The target is a TlpA family protein disulfide reductase from Myxococcota.

Target sequence: MAVRSALVLLAACGATSRAPRAPVSAADAPMLPTLSFRTTSQSTWTSDGARGHVIVLDVWATYCKPCRKAFPKLAALSAGRPDLVVVGISVDDEDATVTQFLSEVPASFTIARDPTHTVETGPLKIAALPTVLVVDRQGRIRLRIDQMVESDYDDLHAVVDALRAE

Starting binder sequence: MTEEEKEFIEEVEKFYEELIELGKKGEVTLEEALKFMKLVDEAFEELIGDEDENVEQAFNRVQFNFVRRFRKAQ

The two are predicted to dock like this:
Amino acid sequence: MAVRSALVLLAACGATSRAPRAPVSAADAPMLPTLSFRTTSQSTWTSDGARGHVIVLDVWATYCKPCRKAFPKLAALSAGRPDLVVVGISVDDEDATVTQFLSEVPASFTIARDPTHTVETGPLKIAALPTVLVVDRQGRIRLRIDQMVESDYDDLHAVVDALRAE
Amino acid sequence: MTEEEKEFIEEVEKFYEELIELGKKGEVTLEEALKFMKLVDEAFEELIGDEDENVEQAFNRVQFNFVRRFRKAQ
Repeated sequence: MAVRSALVLLAACGATSRAPRAPVSAADAPMLPTLSFRTTSQSTWTSDGARGHVIVLDVWATYCKPCRKAFPKLAALSAGRPDLVVVGISVDDEDATVTQFLSEVPASFTIARDPTHTVETGPLKIAALPTVLVVDRQGRIRLRIDQMVESDYDDLHAVVDALRAE
Repeated sequence: MTEEEKEFIEEVEKFYEELIELGKKGEVTLEEALKFMKLVDEAFEELIGDEDENVEQAFNRVQFNFVRRFRKAQ
């Protein structure tokens, strides 16, 4: 009795609360535009080729410090979910910069390259890093998190799993 | 944000305005600008830290906007 009441009071007093993020409904969600990027493994990743999967897109750069902190968390999201496609889209100008970064911060998921910054100038209009998109099996953008921070990861996991269950 | 946090971000923005002007003159390359950004990241971690997510987001927006503006000024 008293322990539960004290825990509730401490949580209410010590937390800055915000509403959990929820997915956009299928009816209201915009379609992911057609994307095609070279990967760091010399292949091509396309949004069309990933259709039928839930997709997590992480738009990042080597100069983005919070993007670096996201890598082990995105790896954890991907682990145990073989049906999930996780792709990190780098907006760095030079391939060598990305290669050097990955030698220090390995990725267990696909790294795609956007050296001409089409995610910024095209229909996605990326204006902050990291930006994370969750795309359903039909190619609809069901969640977008601009400037994702630590407190967003629980919402990210919940939305991914909800879309996987659809 | 605290006044200290606002002052830090304002000083970073002033520094970045100077780098953009040097970049227009061809005196600073993007590679060099990114090295300066690393030093600013280190200063942010040391003086401010990432405990307040609103401050972290404000700082990271400054970082991203600087890179975009620097490229455009080339």

All structures and binding effects here are computed rather than measured, and could be wrong.

Is Leu34Met + Asp41Ser + Glu53Val + Gln57Val predicted to harm binding, compared with the starting binder, our reference? No, it is neutral. Met34 rests on the target's Tyr63 as leucine did, while Ser41 lets go of the target's Lys65. The valines give up hydrogen bonds to the target's Ser151 and Gln147 but keep some packing. A new bond from binder Asn60 to the target's Leu129 backbone may compensate.

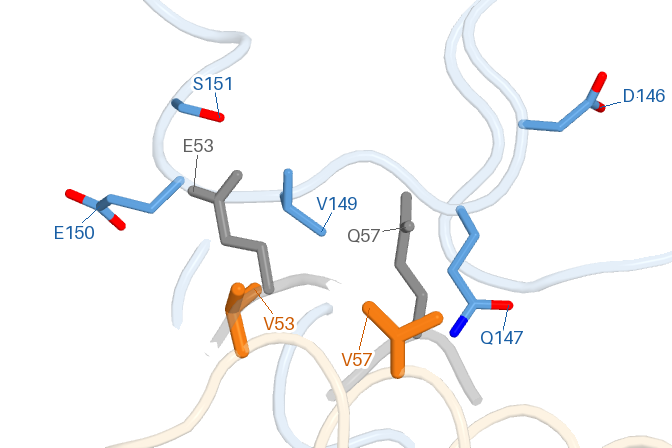
Gln57Val and Glu53Val near the target's Gln147, Val149 and Ser151, with old side chains gray, new ones orange and target residues blue. Each close-up shows one of several predicted models, with close polar atoms joined by dashes; some don't hold up in repeat predictions, and the text doesn't count them.

Up, down or flat: where does Asp41Ser alone send predicted binding? Flat. The aspartate, on the binder's second helix, lies against the target's Lys65, and serine makes no lasting contact. That touch seems to be worth little.

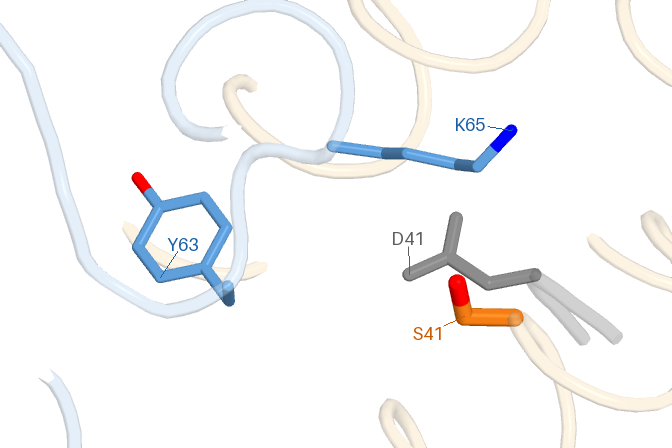
Asp41Ser with the target's Tyr63 and Lys65.

Is predicted binding preserved in the Glu53Met + Glu56Tyr + Arg61Tyr + Phe64Tyr variant? No, it is greatly reduced. Along the binder's third helix, Met53 loses the hydrogen bonds to the target's Ser151, Tyr56 the salt bridge to its Lys69, and Tyr61 the bond to its Gln147. Tyr64 gains a bond to the target's Glu120, apparently too little to offset the rest.

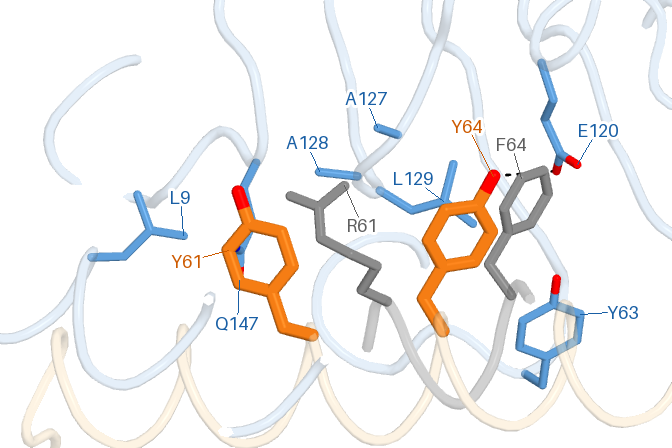
Phe64Tyr and Arg61Tyr with the target's Glu120, Ala127 to Leu129, and Gln147.

Is Glu53Val modelled as a stronger or weaker binder than the reference? Neither, about on par. Valine cannot hydrogen-bond to the target's Ser151 as glutamate does, but it still leans on Val149. Such bonds compete with water, which may explain why they are cheap to lose.

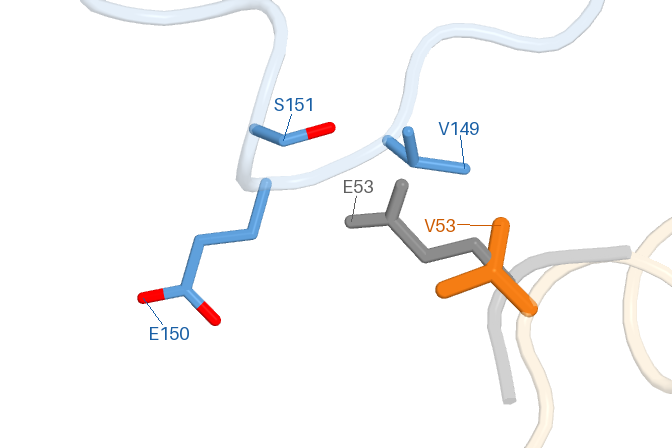
Glu53Val beside the target's Val149, Glu150 and Ser151.

Is Arg61Gln deleterious to predicted binding? No, it is advantageous, and this variant becomes the reference. Glutamine keeps arginine's packing and hydrogen bond with the target's Gln147 and adds a bond to the Ala127 backbone. The shorter, neutral side chain probably fits better between these two target loops. Binder Leu30 also settles against the target's Asp93.

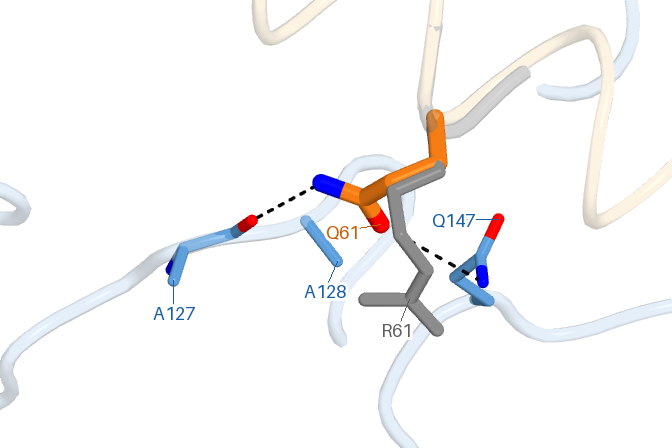
Arg61Gln with the target's Ala127, Ala128 and Gln147.

Does predicted binding go up, go down or stay flat with Met37Ala + Asp41Ile + Glu53Arg + Gln57Ile? Down, sharply. Alanine is too short to reach the target's Tyr63 as methionine did, although Ile41 now meets that ring. Arg53 and Ile57 drop the hydrogen bonds to the target's Ser151 and Gln147, and binder Asp50 loses its salt bridge to Lys69. No single swap can be blamed.

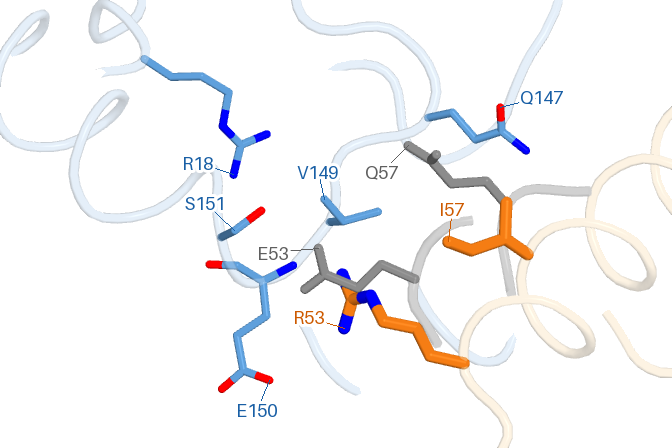
Gln57Ile and Glu53Arg near the target's Gln147 and Val149 to Ser151.

Do we expect binding to be preserved with Leu30Val? No, it is reduced. Leucine lies against the target's Asp93, which the shorter valine only grazes, and binder Gln61 stops packing against the target's Gln147. Reach seems to matter here, even though binder Asp41 picks up a salt bridge to the target's Lys65.

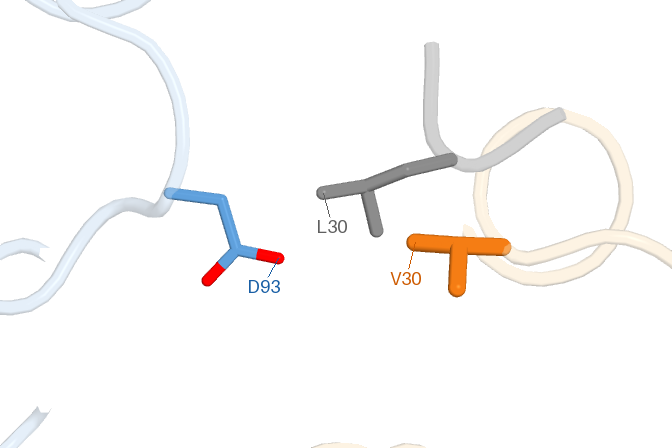
Leu30Val beside the target's Asp93.

Stronger or weaker than the reference: what is predicted for Thr2Asp + Glu53Pro + Asn60Arg + Phe64Arg? Much weaker. The variant cannot be placed reliably on the target, so its contacts are unknown. Plausibly proline disturbs the third helix, or the long, charged arginines fit poorly where Asn60 met the target's Pro66 and Phe64 covered its Ala127 to Leu129.

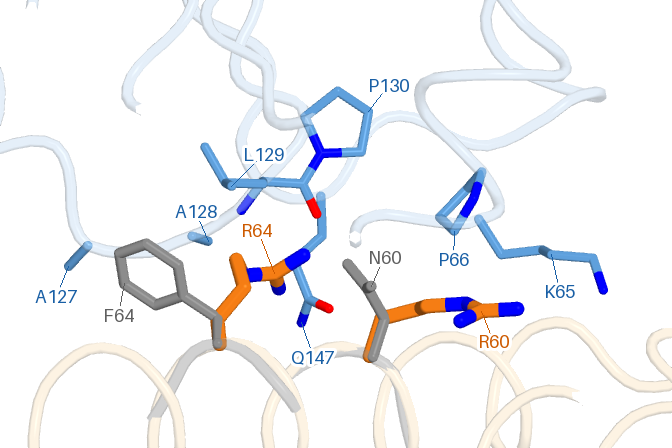
Phe64Arg and Asn60Arg, laid onto the earlier design's pose, near the target's Pro66 and Ala127 to Pro130.

Is Gln57Leu + Gln61Arg + Phe64His + Arg71Val predicted to be deleterious? Yes. Leu57 and Arg61 give up hydrogen bonds to the target's backbone at Gln147 and Ala127. His64 finds bonds to the target's Tyr63 and Ala127 but covers less of phenylalanine's patch. Val71 merely touches the target's Asp93, where arginine made a salt bridge and also bonded to Val91 and His117.

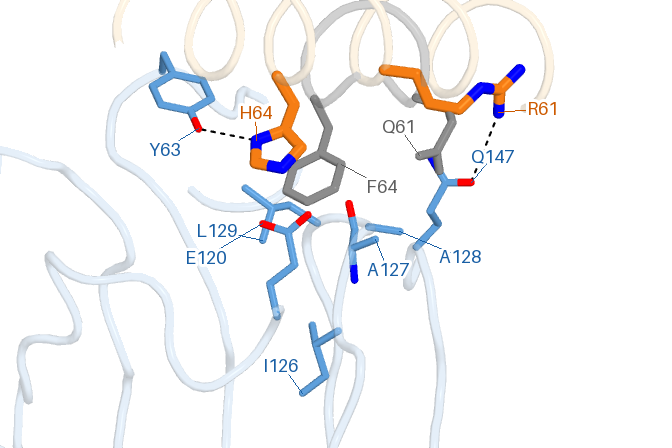
Phe64His and Gln61Arg with the target's Tyr63, Ala127 to Leu129, and Gln147.

Up, down or flat for predicted binding with Leu30Ile + Asp41Glu + Gln57Asp + Arg71Glu? Far down. Glu71 replaces arginine's network with a negative charge beside the target's negative Asp93, a likely repulsion, and Ile30 loses contact with that same aspartate. Asp57 no longer packs against the target's Val149. A new salt bridge from Glu41 to the target's Arg68 does not rescue the variant.

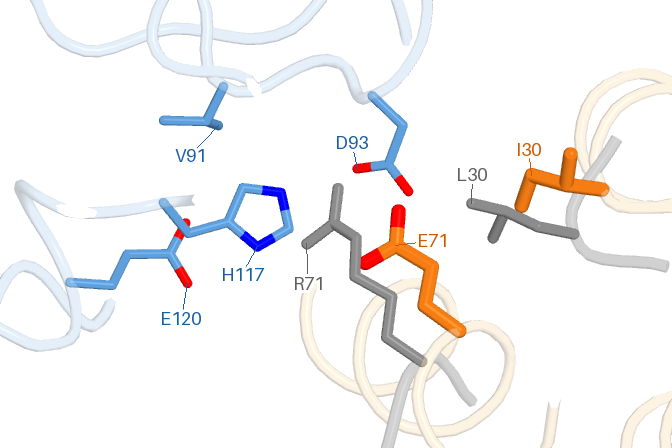
Arg71Glu and Leu30Ile with the target's Val91, Asp93, His117 and Glu120.

Is modelled binding preserved in Asp41Ser + Phe44Tyr + Glu45Asp + Glu56Leu? Preserved and improved, so this becomes the reference. Binder positions 41, 44 and 45, which had little or no contact, now surround the target's Lys65: serine hydrogen-bonds to it, tyrosine packs against it and aspartate pairs with its charge. Leu56 trades a salt bridge to the target's Lys69 for packing on Lys65 and Pro66, and binder Phe59 joins in. Lysine has a greasy stem and a charged tip, and this arrangement seems to serve both. Asp41Ser was neutral alone earlier, and the credit belongs to the set.

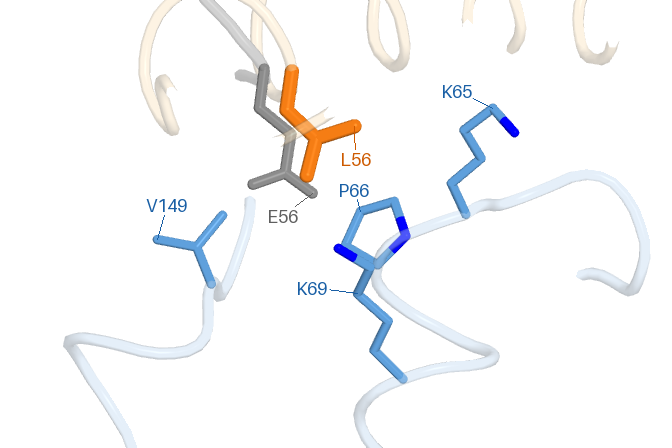
Glu56Leu with the target's Lys65, Pro66, Lys69 and Val149.

Should Leu56Glu + Phe59Leu + Asn60Gly + Gln63Phe bind more strongly or more weakly than the reference? Far more weakly, by prediction. Glu56 regains the bridge to the target's Lys69 but abandons Lys65 and Pro66, and Leu59 leaves Lys65 too. Gly60 has no side chain to replace asparagine's contacts with the target's Cys64, Pro66 and Leu129, and Phe63 only brushes its Tyr63. The binder shifts, and its Ser41 and Leu30 lose their holds as well.

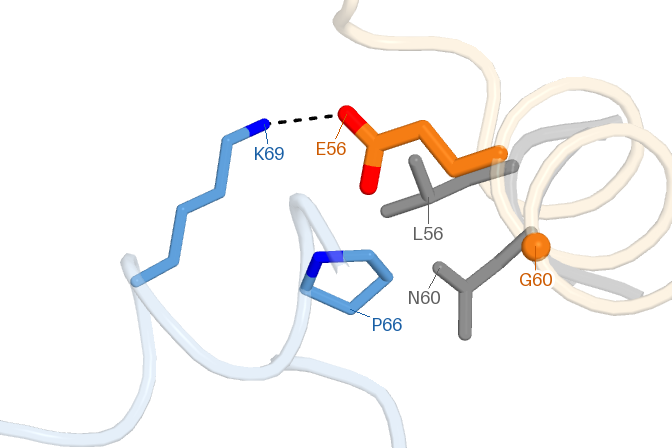
Leu56Glu and Asn60Gly near the target's Pro66 and Lys69, with the old binder laid onto the new pose.

Is Gln57Val computed to be deleterious? No, it is neutral. Valine keeps packing against the target's Gln147 while giving up glutamine's hydrogen bonds there and its contact with Val149. Those extras appear dispensable.

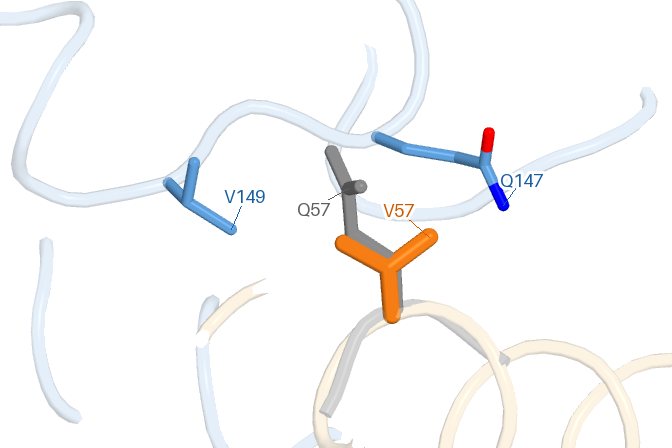
Gln57Val beside the target's Gln147 and Val149.

Which way does Gln61Ile move predicted binding: up, down or neither? Down. Isoleucine touches the target's Gln147, but its side chain cannot hydrogen-bond to that residue or to the Ala127 backbone. Binder Glu53 and Gln57 lose bonds too. With arginine also behind glutamine, this spot seems to favor a polar group that reaches the Ala127 backbone.

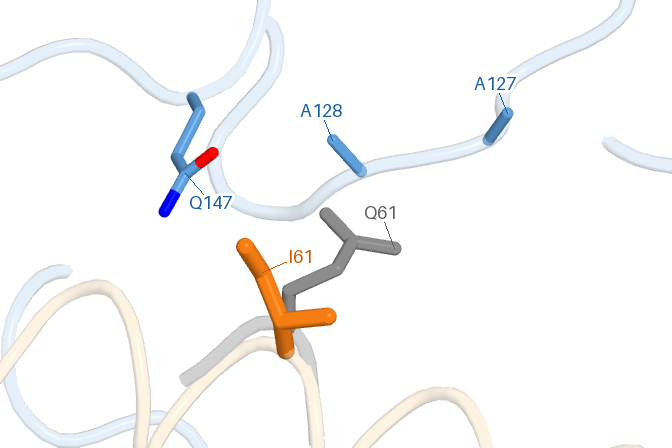
Gln61Ile with the target's Ala127, Ala128 and Gln147.

Is binding expected to survive Asn54Glu? Yes, it is essentially preserved. Neither side chain at this third-helix position stays in contact with the target, so the added charge probably has little to act on.

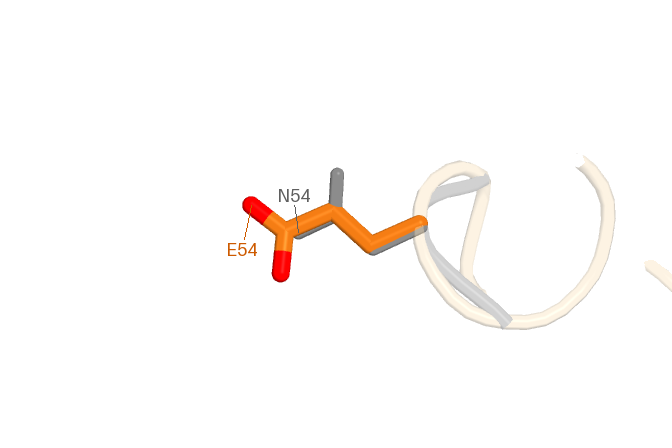
Asn54Glu, with no target residue near enough to be drawn.

Is Leu34Met a stronger or weaker binder than the reference in the predictions? Neither. Flexible methionine lies against the target's Tyr63, which leucine now only skims, but the closer contact brings no clear benefit.

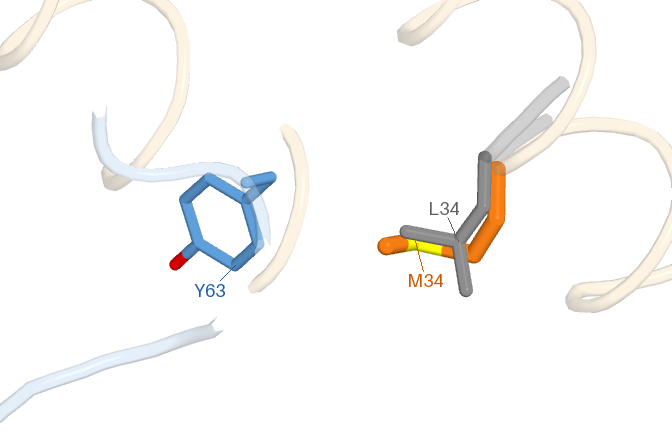
Leu34Met beside the target's Tyr63.

Is Tyr44Ile + Gln57Leu + Gln61Asp + Phe64Ser deleterious to predicted binding? Yes, severely. Ile44 leaves the target's Lys65, and binder Ser41 loses its bonds there. Leu57 keeps only packing, while the shorter Asp61 loses the bonds to the target's Ala127 and Gln147. Small, polar Ser64 hardly reaches the nonpolar patch that phenylalanine covered. Several parts of the interface thin out at once.

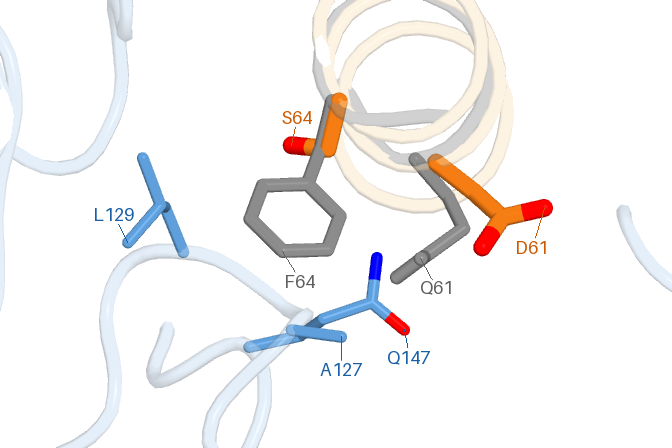
Phe64Ser and Gln61Asp near the target's Ala127, Leu129 and Gln147, with the old binder laid onto the new pose.

Up, down or flat: what is predicted for Asp50Tyr + Glu53Trp + Gln63Ala + Phe64Met? Down. Tyr50, in a binder loop, forfeits the salt bridge to the target's Lys69. Ala63 draws back from the target's Tyr63, and Met64 keeps only the Ala128 and Leu129 part of phenylalanine's footprint. Bulky Trp53 spreads over the target's Pro66, Val149 and Glu150, but the binder shifts and its Gln57 loses hydrogen bonds.

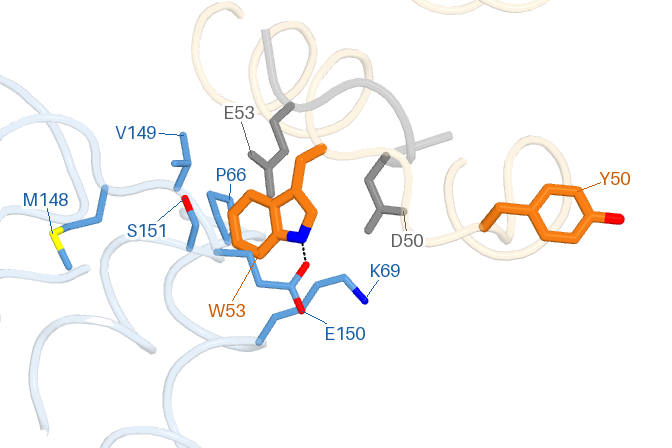
Glu53Trp and Asp50Tyr with the target's Pro66, Lys69 and Val149 to Ser151.

The best design overall carries Asp41Ser + Phe44Tyr + Glu45Asp + Glu56Leu + Arg61Gln. Its interface is modelled with confidence, and it is predicted to bind better than the start.

Final binder sequence: MTEEEKEFIEEVEKFYEELIELGKKGEVTLEEALKFMKLVSEAYDELIGDEDENVLQAFNQVQFNFVRRFRKAQ

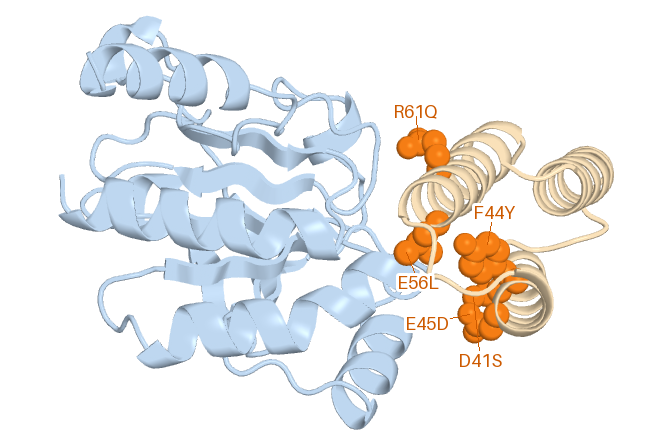
The whole final complex, with the target pale blue, the binder pale orange and side chains that differ from the start as orange spheres.

So what does this target want? Single swaps show that the predictions favor glutamine at binder position 61, bonding to the target's Ala127 backbone and Gln147, and leucine over valine at 30, against its Asp93. They also favor enclosing the target's Lys65 with Ser41, Tyr44, Asp45, Leu56 and Phe59, which supply a hydrogen bond, an opposite charge and nonpolar cover.

On evidence from combined swaps only, they favor keeping the binder's aromatic Phe64 on the target's Ala127 to Leu129, positive Arg71 at Asp93, negative Asp50 at Lys69, Asn60 by Pro66, and Met37 and Gln63 on Tyr63. There is more freedom elsewhere in the binder: 53 and 57 accept valine, 34 methionine and 54 glutamate. The predictions argue against a negative charge facing Asp93, proline or glycine in the third helix, small or charged side chains at 64, and stripping the cover from Lys65.